# Shaping a nanobody against a head decoration protein

A phenylalanine near the end of the chain stood out at our site, an aromatic ring on a patch of strands with several aliphatic side chains and a glutamate. It belonged to the target, a head decoration protein from an Ignavibacteriota bacterium.

The target sequence: MSVNPTYNPLNRRAIKFTEDVGRFKFVGYDGKKTGDGELAAGVTEHSFNNGDDGSVITAGTALMMIKAQLTAGTLLKSDLAGDAIAAVQTGDFVLAVLPQDVSANTLAEIELAKFKL

The starting nanobody: QVQLVESGGGLVQAGGSLRLSCAASGNISRLNVVGWYRQTPGSQRELVATIVNYYKPGAGNTNYVDSVKGRFTISGDNAKNTVYLQMSSLKPEDTAVYYCNLLQIDLSYGRVDSYWGQGTQVTVSS

Numbering ran sequentially along each chain, not by an antibody scheme. Every structure and binding effect here was computed, not measured.

## 1. L107V

We began in the binder's CDR3 with L107V, shortening a leucine that lay against target E111 and A113. The variant was predicted to be a far better binder than the starting design, and the change was kept. Valine retained E111, left A113 and met target G60, forming a backbone-to-backbone hydrogen bond. The shorter, β-branched residue probably let the two main chains approach.

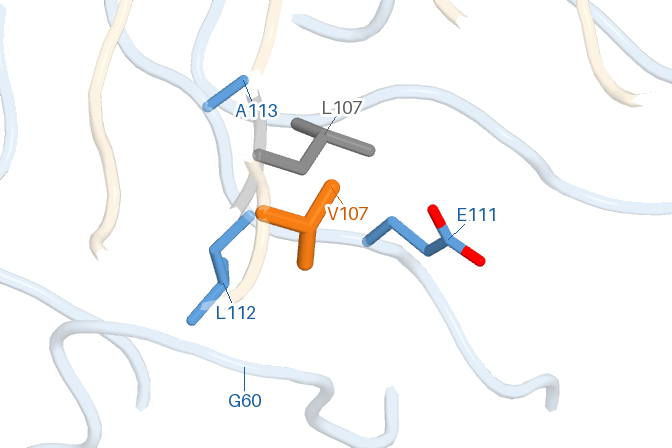
L107V beside target G60, E111 and A113, with the old side chain gray, the new one orange and target residues blue. Here and below, any dashes link polar atoms that lie close in one sampled model; some don't hold up in repeat predictions, and the text doesn't count them.

## 2. L103H

L103H replaced a CDR3 leucine resting on that phenylalanine, target F115. In the prediction, this binder outbound the best design so far, so histidine was carried forward. It still touched F115, while binder V33 gained F115 and binder V112 gained target A113. A flat ring may have helped its neighbors settle around the phenylalanine.

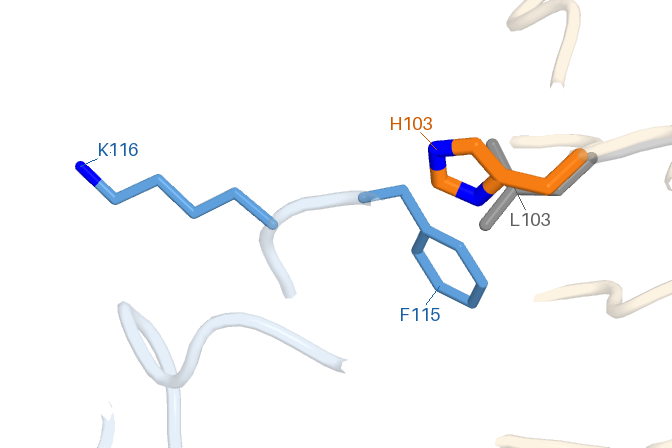
L103H with target F115 and K116.

## 3. H103F/V112D

H103F/V112D altered two binder residues touching target F115, the valine also reaching A113. Computationally, this design bound very unfavorably compared with the best design so far. Phenylalanine stayed on F115, but aspartate found no lasting partner. A charge probably suited this nonpolar spot poorly, though either change could have been responsible.

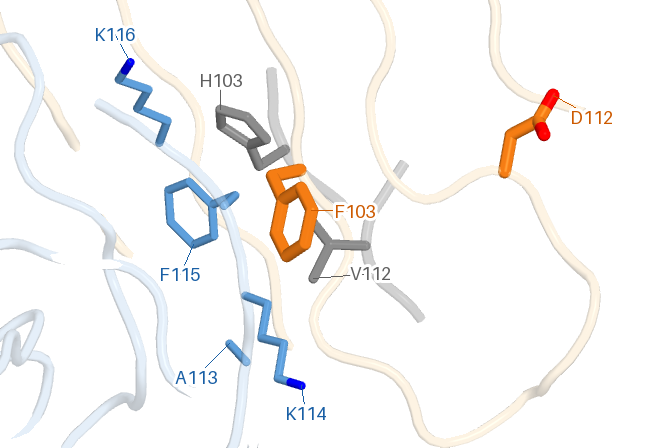
H103F/V112D with target A113, K114, F115 and K116.

## 4. H103M

H103M exchanged only the histidine on target F115. The binder's predicted hold loosened, and histidine stayed. Methionine also reached F115, but binder V112 lost target A113. Since leucine had likewise trailed histidine, shape or polarity seemed to matter more than hydrophobicity alone.

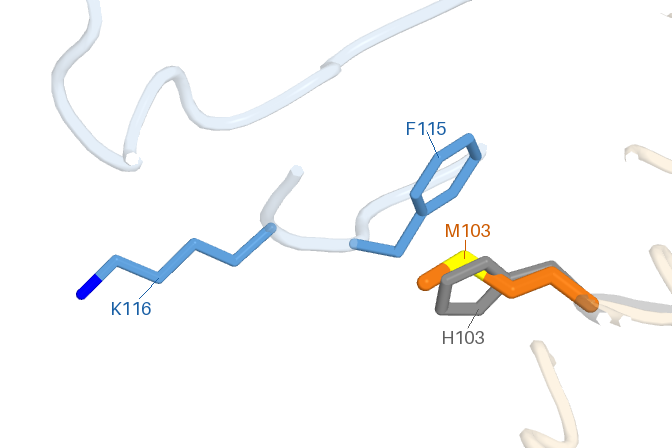
H103M with target F115 and K116.

## 5. Y55E/V112A

Next came Y55E/V112A. In CDR2, binder Y55 now lay across target A72, G73, V97, P99 and E111, hydrogen-bonding to the glutamate, much as binder Y54 had at the start. V112 touched target A113 and F115.

Predicted affinity was roughly maintained, and the changes were not adopted. Glutamate made no stable contact, alanine kept only F115, and binder L47 left target L117, while binder I105 gained F115. These contacts did not readily explain why so much loss cost so little.

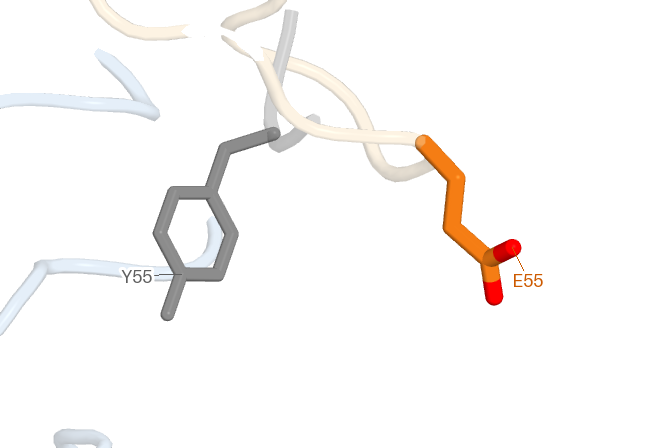
Y55E, with the old binder laid onto the new pose and no target residue near enough to draw.

## 6. V52L

V52L lengthened a CDR2 valine seated against target G73 and L75. Applied to the best design so far, it strongly disfavored predicted binding. Leucine traded L75 for V97. Binder Y54 gained a hydrogen bond to target E111, but Y55 lost target P99 and V112 lost target A113. The extra length probably nudged the binder out of its seat.

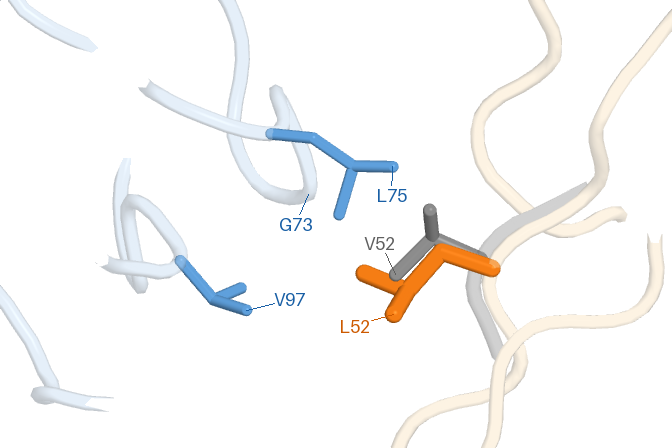
V52L with target G73, L75 and V97.

## 7. V33F

In CDR1, V33F replaced a valine bridging target L75 and F115. The variant was modelled as a far worse binder than the best design so far. The ring kept both partners and added L117, but binder L47, N61 and I105 lost their packing against target L117, A72 and A113, respectively. Its bulk apparently disturbed the surrounding fit.

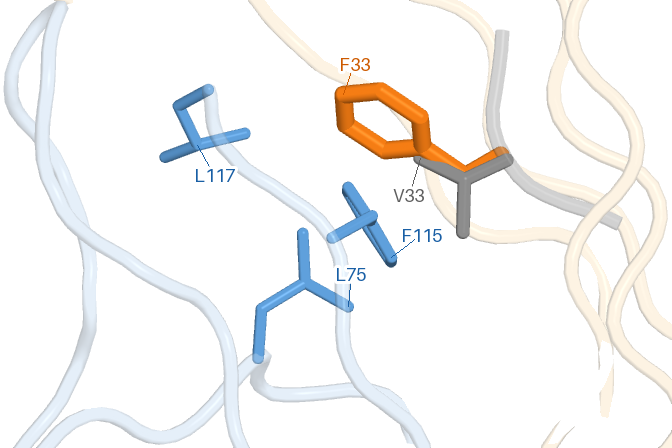
V33F with target L75, F115 and L117.

## 8. Y55N/H103L

Y55N/H103L replaced the tyrosine spanning target V97, P99 and E111, and returned the histidine on target F115 to leucine. This binder was predicted to underperform the best design so far. Asparagine made no lasting contact, although binder Y54 picked up E111. Leucine stayed on F115, but the neighboring contacts that had arrived with histidine vanished. That reversal plausibly contributed, leaving asparagine's share uncertain.

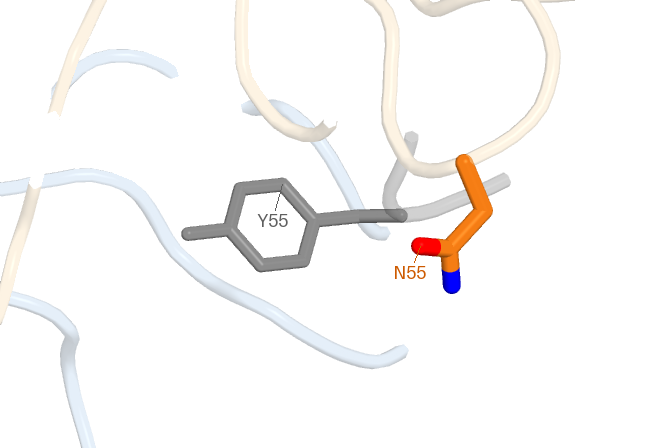
Y55N, with the old binder laid onto the new pose and no target residue within drawing range.

## 9. V33I

V33I added a single carbon to the valine between target L75 and F115. Computationally, it bound unfavorably compared with the best design so far. Isoleucine kept both partners, yet binder Y55 lost target P99. Even this small enlargement seemed too much for the space.

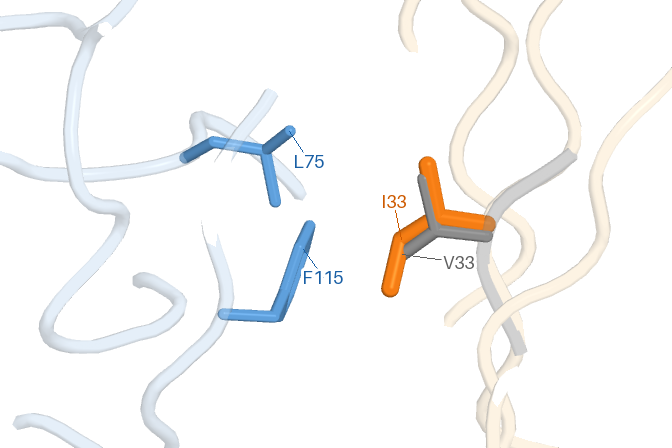
V33I with target L75 and F115.

## 10. T50E

T50E changed a CDR2 threonine that only grazed target L117. The predicted hold on the target loosened greatly. No reliable bound arrangement emerged, so there were no new contacts to read. Possibly a longer, charged side chain could not be accommodated near target L75 and L117.

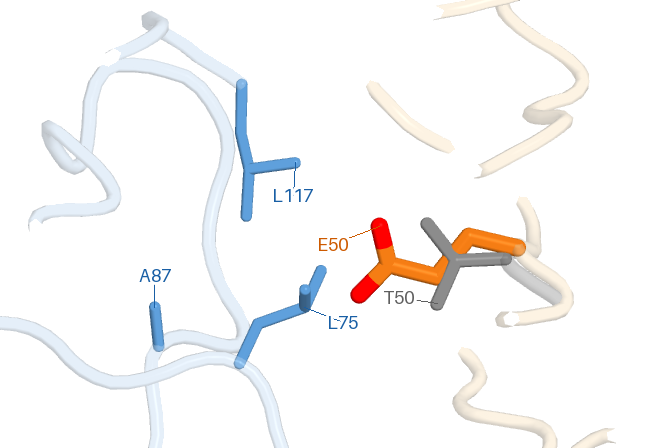
T50E laid onto the earlier design's pose, with target L75, A87 and L117.

## 11. V33K

V33K put lysine where valine touched target L75 and F115. Predicted affinity decreased sharply, and the binder could not be placed with confidence. Lysine was longer than valine, and burying its charge would likely have added a further cost. The best design so far still carried just L107V/L103H.

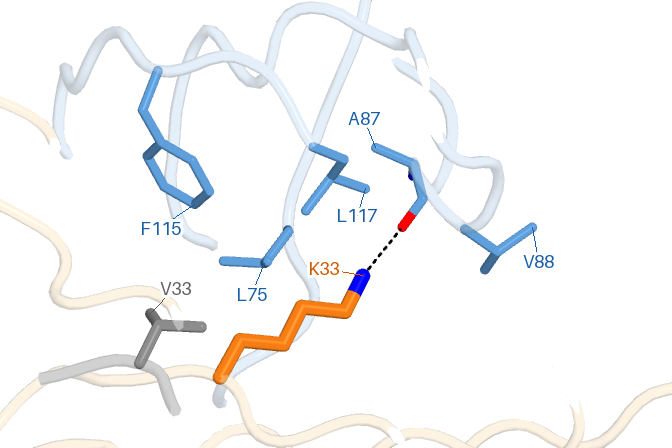
V33K with target L75, V88, F115 and L117.

## 12. Y54K/Q104N

Y54K/Q104N changed one residue in CDR2 and one in CDR3, neither then in steady contact with the target. Applied to the best design so far, the pair favored predicted binding, and both were kept. Lysine formed a salt bridge with target E111, while asparagine remained without a partner. The charge pairing was the likelier cause, but neither change was tested alone.

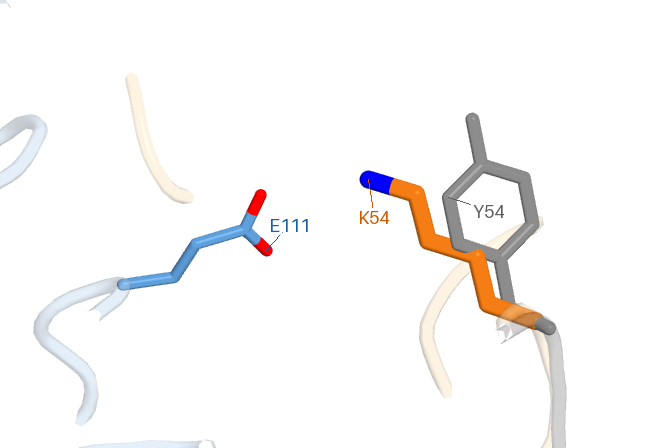
Y54K with target E111.

## 13. L31W

L31W enlarged a CDR1 leucine that just brushed target E111. The variant was predicted to be a much worse binder than the best design so far. Tryptophan covered target V97, P99 and E111, hydrogen-bonding to the last. However, binder Y55 lost packing against A72 and E111, and V107 lost its backbone bond to target G60. The new ring probably competed for an occupied surface.

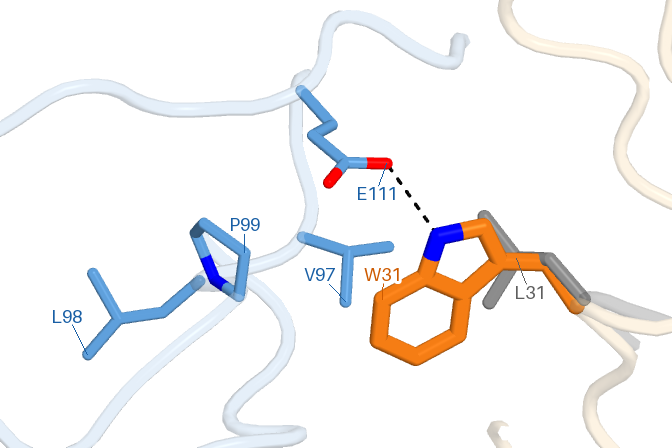
L31W with target V97, P99 and E111.

## 14. Y55W/Y109D

Y55W/Y109D replaced two binder tyrosines, one spread over the target patch around V97 and E111, the other, in CDR3, skimming target A59. This design underperformed the best design so far in the prediction. Tryptophan touched only P99, and aspartate still skimmed A59. Binder K54 lost its salt bridge, and V107 came away from target G60. An oversized ring could have done this, though the added charge could not be excluded.

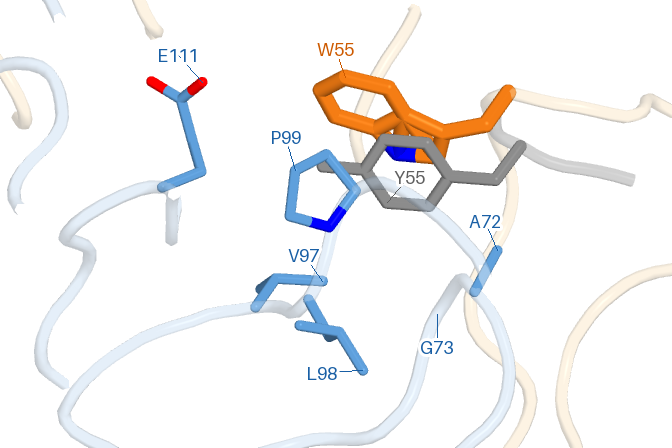
Y55W with target A72, G73, V97, P99 and E111.

## 15. Y55L/V112A

Y55L/V112A replaced the same tyrosine on the V97 patch and trimmed the valine on target A113 and F115. Computationally, it bound less favorably than the best design so far. Leucine had no stable partner, and alanine kept only F115. Binder I105 gained F115, but V107 lost packing against target G60 and E111. That loss may have set it apart from design 5, although the two had different parents.

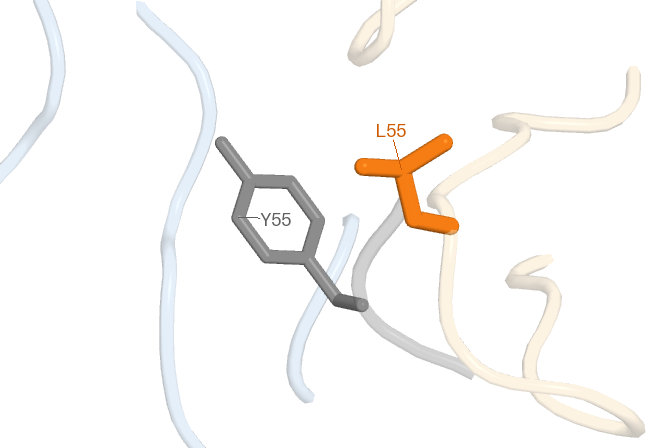
Y55L, with the old binder laid onto the new pose and no target residue close enough to show.

## What this target wanted

The overall best was design 12, carrying Y54K/L103H/Q104N/L107V and predicted to bind far better than the start, with a confidently modelled interface.

Its sequence: QVQLVESGGGLVQAGGSLRLSCAASGNISRLNVVGWYRQTPGSQRELVATIVNKYKPGAGNTNYVDSVKGRFTISGDNAKNTVYLQMSSLKPEDTAVYYCNLHNIDVSYGRVDSYWGQGTQVTVSS

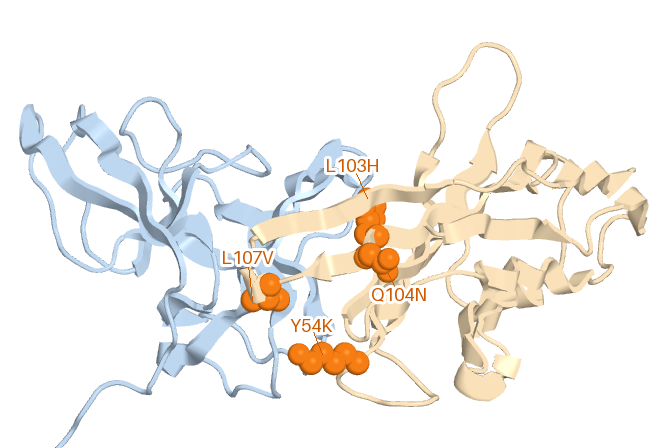
The final complex, with the target pale blue, the binder pale orange and the side chains of Y54K/L103H/Q104N/L107V as orange spheres.

The predictions favored compact side chains around target L75 and F115: valines at binder positions 33 and 52, and histidine at 103. Nearby, binder I105 and V112 supplied nonpolar contact with target A113, while valine at 107 allowed a backbone bond to target G60. The framework contributed too, with Y37 on target L117, L47 on T90, N61 on T71 and A72, and N63 on V88.

Around target E111, the favored design offered lysine at binder position 54 for a salt bridge and tyrosine at 55 for broad contact and a hydrogen bond. That evidence was softer, since both positions changed only in pairs, and one design lost the tyrosine at no clear cost.

The predictions argued against extra bulk at binder positions 31, 33 and 52, and against charge at 33, 50 and possibly 112. Larger side chains sometimes won a contact of their own, but the modelled interface did better when their neighbors kept theirs.